Student: The target is a VapC family toxin from a type II toxin-antitoxin system: MVEVMKCLDTYALVEIVRENPNFAQYLNQDFVITDLTLAEFYGVLLRDDSEELAELWFRKLEINAVPVDREILREAVRFRYEYRKVGISLFDAVGYVFSLKKGLIFVTGDKEFERFSNVEFRKK

The starting binder is this nanobody: EVQLVESGGGLVQTGGSLRLSCTASGSISRFGFMGWYRQVPGTQYELVAGIIIERFILYEDSVKGRFTISRDNAKNTLYLQMNSLKPEDTGMYYCAGARPGDPNPSWGQGTQVTVSS

Computed backbone of the complex, before any changes:
């Protein structure tokens, strides 16, 4: 089988911005993020850094961002509801369901995803 | 490593039915995800139907109401019942399964489904 492309969550993107060497590898790979992940990431940079940095990275990552249609959004909400006791964020539910639908590997730092398949769990 | 082998593909007329089977060389009870993907040459794989932890079922919108995914752990087999087939359902169908904690799914080699007009 061909190498499977990866879909990154917000945590991974933040670590890339922080120049964590354990995450630097992703900049040299083809990866995607959802539009929702890009939005969440932008908000994190606004909160924790500056508008200047948030704008810089938003423009840098636009090429990796893909739209999420309404059907994926609906299915992600259904998934989150089914597993509501786990405490999965809406952003991560969308990223995971999108990844499954596109045959991608979801890269996340959220421990709650260790129980699910098709996930590359990454910690700092 | 669990091997997955698809069967049940073939040539069928529009409106017909096929049942795909995916038989594993070992127990499928440890797969936290199993699903069917399809590919038209020159395109990316798209999920047709999937089961997460035997409970949560995903379907591609274009197949809802026509296709049914099911899983039989006793027979180590995943099924896809395909009814009311259309020419746009033509493609190579792959079975995939992944265990929790393993980012790399096991994939079968595929079975061809061809729907004639």
């Amino acid at each position: 089988m061909v190498e499977v492309m990866k879909c990154l969550d917000t945590y991974a993107l933040v670590e890339i911005v922080r120049e964590n060497p354990n995450f630097a590898q992703y900049l040299n790979q083809d990866f995607v993020i959802t539009d929702l992940t890009l939005a969440e990431f932008y908000g994190v940079l606004l909160r924790d850094d500056s508008e200047e940095l948030a704008e810089l990275w938003f423009r840098k990552l636009e090429i990796n961002a893909v739209p999420v249609d309404r059907e994926i959004l609906r299915e992600a909400v259904r998934f989150r509801y089914e597993y509501r006791k786990v405490g999965i964020s809406l952003f991560d539910a969308v990223g995971y369901v999108f990844s499954l639908k596109k045959g991608l590997i979801f890269v996340t730092g959220d421990k709650e995803f260790e129980r699910f398949s098709n996930v590359e769990f990454r910690k700092k | 490593e669990v091997q997955l082998v698809e069967s049940g593909g073939g040539l069928v007329q529009t409106g017909g039915s096929l049942r795909l089977s995916c038989t594993a060389s070992g127990s499928i009870s440890r797969f936290g995800f199993m699903g069917w993907y399809r590919q038209v040459p020159g395109t990316q794989y798209e999920l047709v139907a999937g089961i997460i932890i035997e409970r949560f079922i995903l379907y591609e919108d274009s197949v809802k109401g026509r296709f049914t995914i099911s899983r039989d752990n006793a027979k180590n087999t995943l099924y896809l019942q395909m009814n009311s087939l259309k020419p746009e359902d033509t493609g190579m169908y792959y079975c995939a399964g992944a265990r929790p904690g393993d980012p790399n799914p096991s994939w079968g080699q595929g079975t061809q489904v061809t729907v004639s007009s």

How does it sit?

Tutor: Numbering each chain sequentially, the binder's CDR2 residues I52, I53 and F56 cover a patch around target F79 and Y83. Binder F33 and framework L47 rest on target L100, while CDR3 runs along the target's R115 to E120 stretch. Every structure and binding outcome here is computed, not measured.

Student: Trial 1 makes F56Y, I57V and A98V. Binder F56 lies against target R78, F79, E82 and Y83, I57 grazes R78, and A98's backbone hydrogen-bonds to S117. What happens?

Tutor: The modelled interface deteriorates sharply, with no reliable pose. Tyrosine's hydroxyl may fit that patch poorly, but either valine could be responsible.

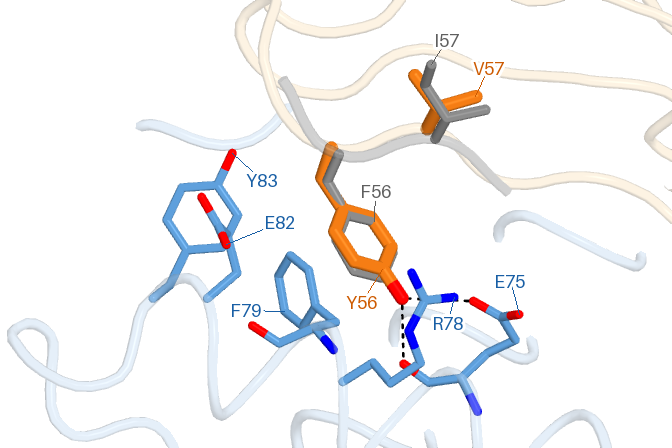
F56Y and I57V near target R78, F79, E82 and Y83, with old side chains gray, new ones orange and target residues blue. Only one of the repeated predictions is pictured each time, with dashes for its possible hydrogen bonds; some don't hold up in repeat predictions, and the text doesn't count them.

Student: Trial 2 tries I53L, L58E and P100G. I53 touches target Y83 and F116, L58 touches E75, and P100 touches R115.

Tutor: By the model, this is far less likely to bind, and its placement is uncertain. Glutamate beside target E75 could be repelled, and glycine may loosen CDR3.

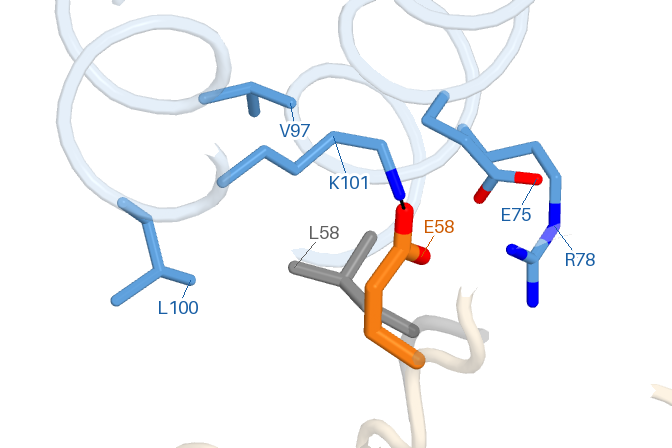
L58E near target E75, R78 and K101.

Student: Trial 3 changes I53 and P100 again, with I53N and P100A, plus G32Q where glycine skims target S117.

Tutor: The modelled interface deteriorates badly. Without a dependable pose, contacts cannot say why.

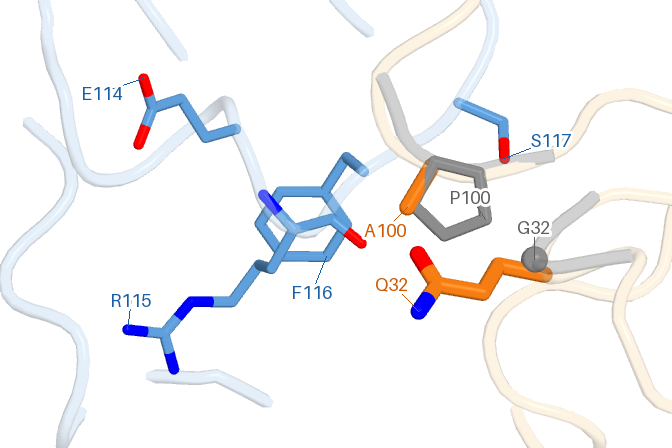
P100A and G32Q near target R115, F116 and S117, overlaid on the incumbent's pose.

Student: Trial 4 is F33T, I53Y and P103Y. F33 meets target L100 and S117, I53 meets Y83 and F116, and P103 meets E120.

Tutor: Binding becomes much less likely, by the model, and no convincing pose emerges. Threonine may cover target L100 poorly, or the tyrosines may crowd their neighbours.

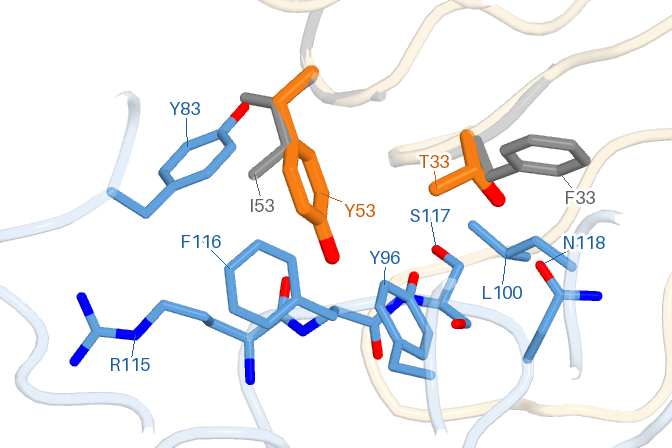
I53Y and F33T near target Y83, L100 and F116, overlaid on the incumbent's pose.

Student: Trial 5 combines G32E, F33L and L58G, at positions facing target S117, L100 and E75 respectively.

Tutor: Again the modelled interface deteriorates severely, leaving no trustworthy pose. Shrinking two hydrophobic side chains plausibly costs packing, though the added charge could also matter.

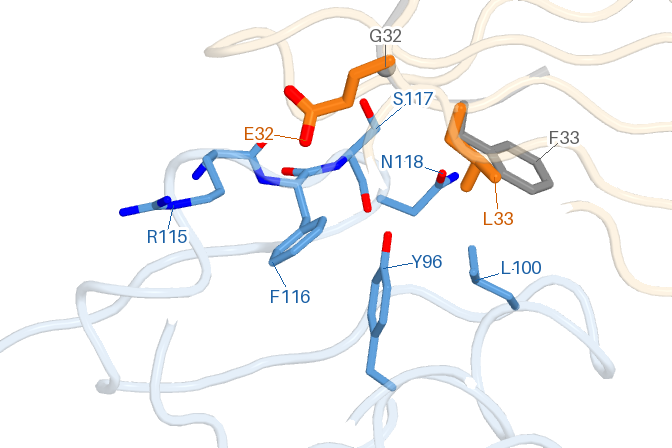
F33L and G32E near target L100, F116 and S117, overlaid on the incumbent's pose.

Student: Trial 6 is D102E alone. The aspartate only brushes target N118.

Tutor: The modelled interface improves, and this becomes the incumbent, the best design so far. Glutamate keeps the charge and reaches further, yet still only brushes N118, so the contacts don't explain the gain.

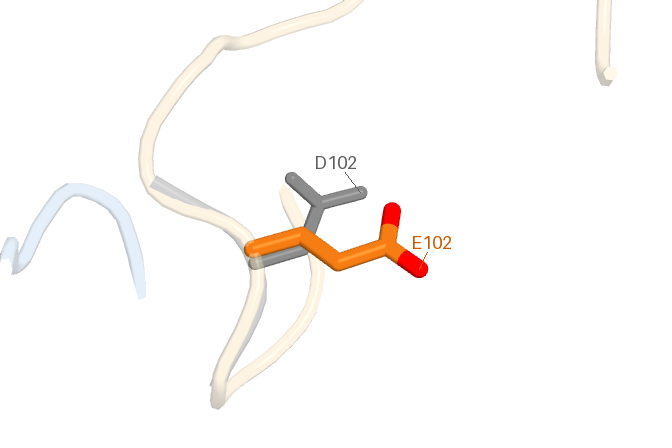
D102E, with no target residue close enough to draw.

Student: Trial 7 adds I53D, R99L and P100A. I53 rests on target Y83 and F116, R99 grazes S117, and P100 rests on R115.

Tutor: It is far less likely to bind, by the model. The pose shifts: D53 pairs with target K102, L99 grazes G103 and A100 meets K101. Backbone hydrogen bonds to target S117 and Y83 vanish, so the new salt bridge probably fails to repay what is lost.

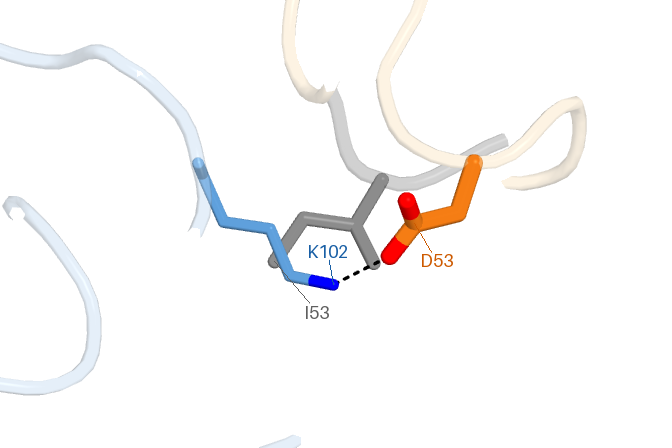
I53D near target K102, with the old binder overlaid on the new pose.

Student: Trial 8 is R55G. That arginine forms a salt bridge with target E82.

Tutor: The modelled interface holds about level, and the incumbent stays. G55 makes no lasting contact, but binder E54 gains a salt bridge to target R115, and the backbone bond to Y83 passes from binder I52 to I53. The loop seems to compensate.

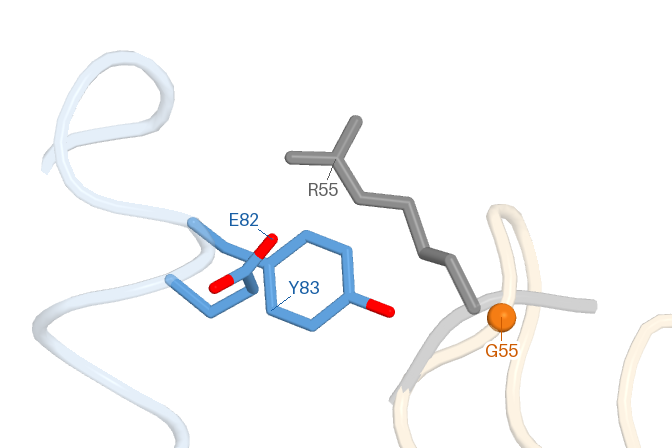
R55G near target E82 and Y83.

Student: Trial 9 brings G32Q, I53D and P103V. G32's backbone bonds to target S117, I53 touches Y83 and F116, and P103 touches E120.

Tutor: This one is more likely to bind, by the model, and all three edits carry forward. Q32 lies on target F116 and hydrogen-bonds to S117's backbone. D53 hydrogen-bonds to Y83 and forms a salt bridge with R115. V103 spreads across I105, V119 and E120, and valine plausibly suits those largely hydrophobic strand residues. G32Q and I53D each appeared in a losing trial, so context matters, and no edit earns the credit alone.

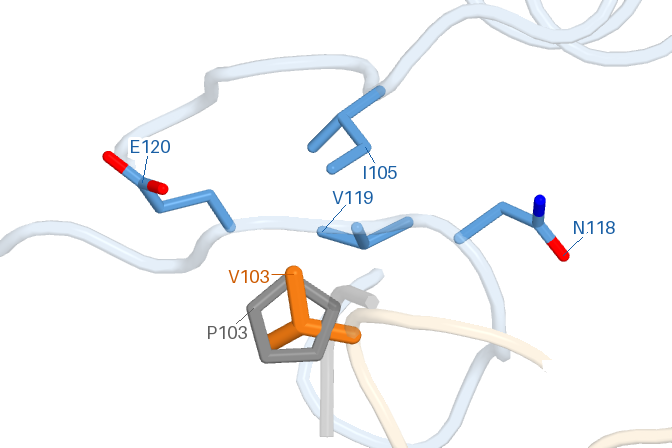
P103V near target I105, V119 and E120.

Student: Trial 10 makes Q32R, F56Y and L58R. Q32 holds target F116 and S117, F56 covers R78, F79 and E82, and L58 touches E75.

Tutor: The modelled interface deteriorates steeply, and the pose is unresolved. Although arginine might pair with target E75, both new arginines sit near basic target residues, which could repel them. F56Y is also a suspect again.

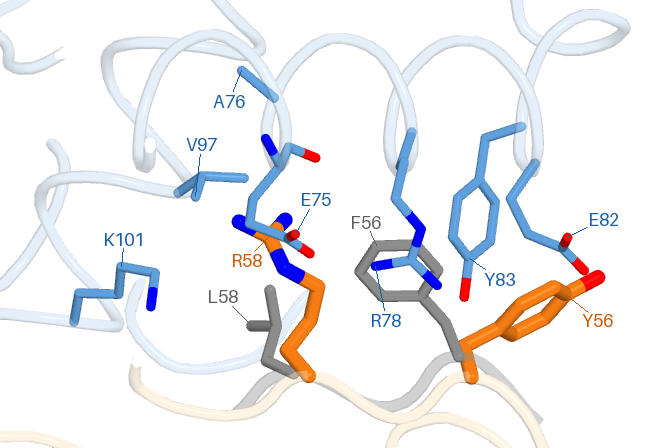
F56Y and L58R near target E75, R78 and E82, overlaid on the incumbent's pose.

Student: Trial 11 is N104Y, where asparagine lightly contacts target V4 and I105.

Tutor: The modelled interface is essentially unchanged, so the edit is dropped. Tyrosine settles against target M1, V4 and I105, but extra contact at this edge apparently adds little.

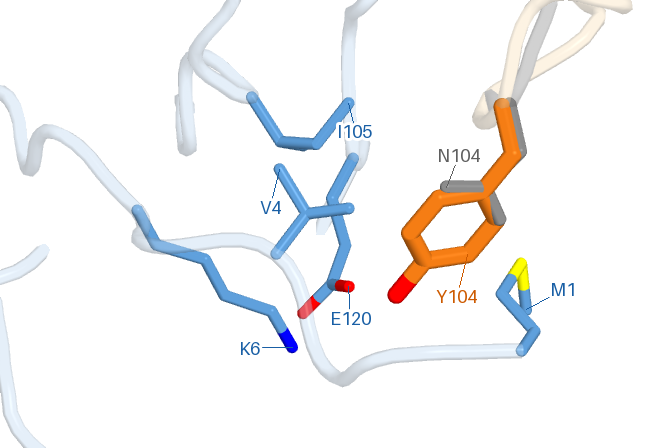
N104Y near target M1, V4 and I105.

Student: Trial 12 tries Q32S, D53G and L58I. Q32 engages target F116 and S117, D53 engages Y83 and R115, and L58 touches E75.

Tutor: By the model, it is less likely to bind. S32 still bonds to target S117 but leaves F116, G53 merely grazes Y83, and I58 touches E75 and K101. Losing glutamine's packing and aspartate's polar partners is a likely cost.

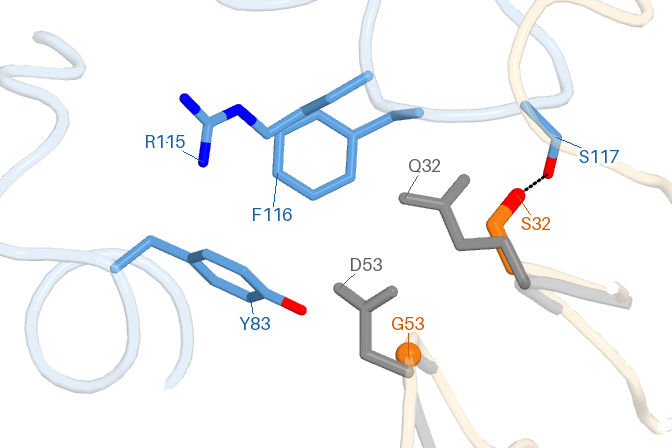
Q32S and D53G near target Y83, R115, F116 and S117.

Student: Trial 13 is I52Y, F56N and L58F. I52 sits on target F79 and L100, F56 on R78, F79 and E82, and L58 on E75.

Tutor: The modelled interface deteriorates greatly, with no credible pose. Asparagine cannot replace a broad aromatic face, and the two new rings may be too bulky.

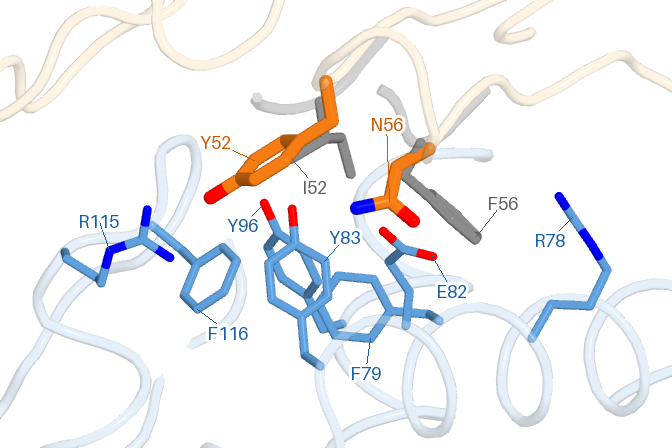
I52Y and F56N near target R78, F79 and Y83, overlaid on the incumbent's pose.

Student: Trial 14 makes R55W, P100A and P105R. R55 pairs with target E82 and touches Y83, P100 skims R115, and P105 touches N118.

Tutor: The modelled interface improves, giving a new incumbent. W55 lies across target E82 and Y83, while A100 only skims R115 and S117. R105 keeps the N118 contact and hydrogen-bonds to the backbone of target G103 and L104. Arginine can donate such bonds where proline cannot, and tryptophan offers a wide packing surface. Either may help, but neither is isolated.

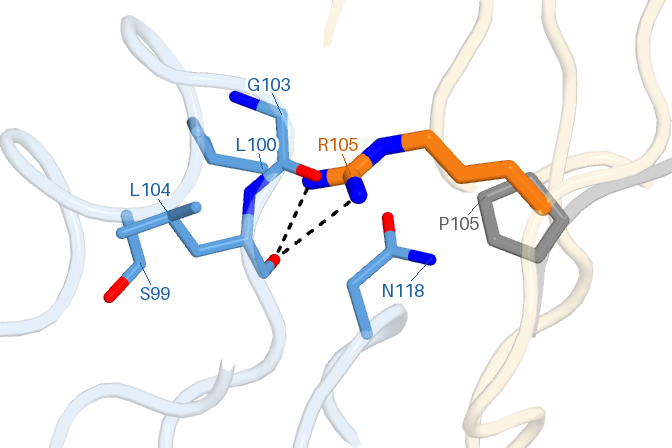
P105R near target G103, L104 and N118.

Student: Trial 15 tries F56P, L58S and A100H. F56 spans target R78, F79, E82 and Y83, L58 touches E75, and A100 skims R115 and S117.

Tutor: Binding is much less likely, by the model. S58 hydrogen-bonds to target E75 and K101, and H100 grazes R115, but P56 makes no stable contact. Binder I57 loses its bond to target R78, and binder D61 its bonds to E71 and R74. Removing the ring may unseat this whole side.

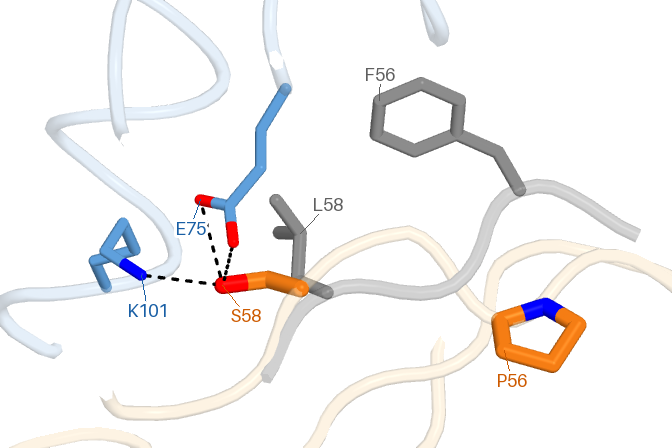
F56P and L58S near target E75 and K101, with the old binder overlaid on the new pose.

Student: Trial 16 is I52L, Y59I and E102D. I52 touches target F79 and L100, Y59 grazes E71 and K101, and E102 shares a backbone hydrogen bond with N118.

Tutor: It is about as likely to bind, by the model, so the incumbent remains. L52 touches target F79 and Y83, while I59 and D102 keep their predecessors' contacts. A backbone bond needs no particular side chain, which may explain why undoing D102E seems harmless here.

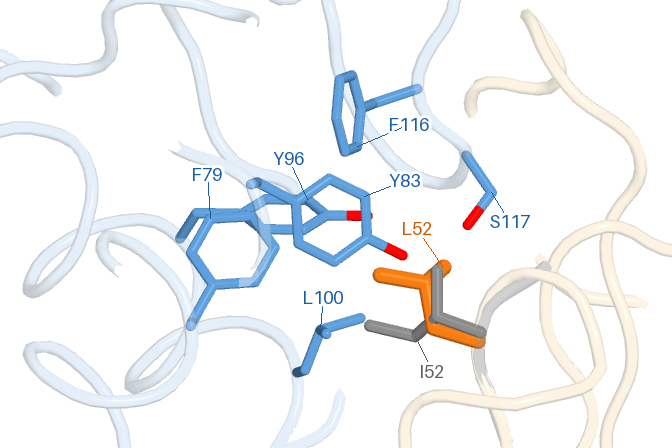
I52L near target F79, Y83 and L100.

Student: Trial 17 makes F33R, F56M and A100E. F33 rests on target L100, F56 on R78, F79, E82 and Y83, and A100 skims R115 and S117.

Tutor: The modelled interface deteriorates drastically, and no firm pose appears. Two aromatic contacts go at once, and a charge facing target L100 is probably unwelcome.

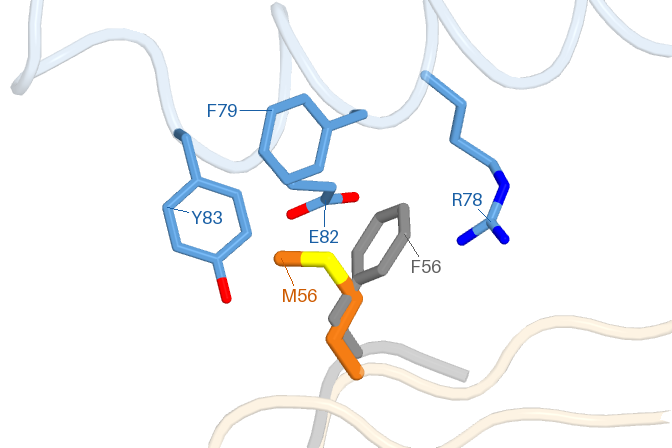
F56M near target R78, F79, E82 and Y83, overlaid on the incumbent's pose.

Student: Which design is best overall?

Tutor: The one from trial 14, carrying G32Q, I53D, R55W, P100A, D102E, P103V and P105R. Its predicted interface is confident, and by the model it is far more likely to bind than the start: EVQLVESGGGLVQTGGSLRLSCTASGSISRFQFMGWYRQVPGTQYELVAGIIDEWFILYEDSVKGRFTISRDNAKNTLYLQMNSLKPEDTGMYYCAGARAGEVNRSWGQGTQVTVSS

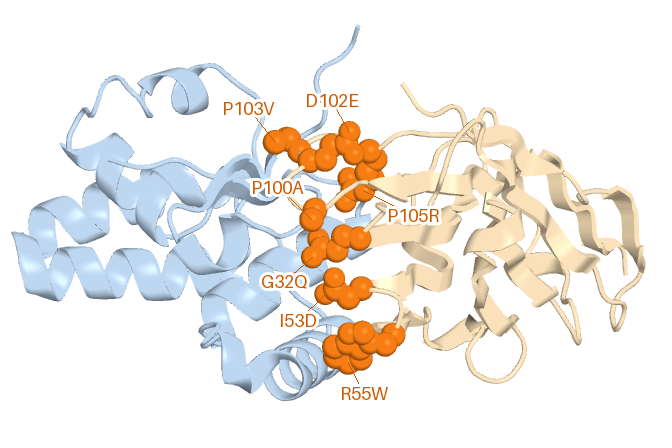
The final complex, with the target pale blue, the binder pale orange and side chains changed from the start as orange spheres.

Student: So what does this target want?

Tutor: The predictions favor a hydrophobic core with polar bonds around it. Keep binder F56 on target R78, F79, E82 and Y83, F33 on L100, an aliphatic residue at 52 against F79, and L58 beside E75. Preserve the framework's hold too: binder Y37 and L47 bond to the backbone of target L100 and K101, and binder D61 pairs with target R74.

Around that core, they favor binder Q32 on target F116 and S117, D53 bonding to Y83, and W55 over E82 and Y83. In CDR3, they favor backbone bonds to target R115 and N118, a small hydrophobic side chain at 103, and arginine at 105 reaching the target's backbone.

Avoid replacing binder F33, F56 or L58, or trimming Q32 and D53 together. Every such variant fares worse in the predictions, though always with several edits at once, so each position's share remains an inference.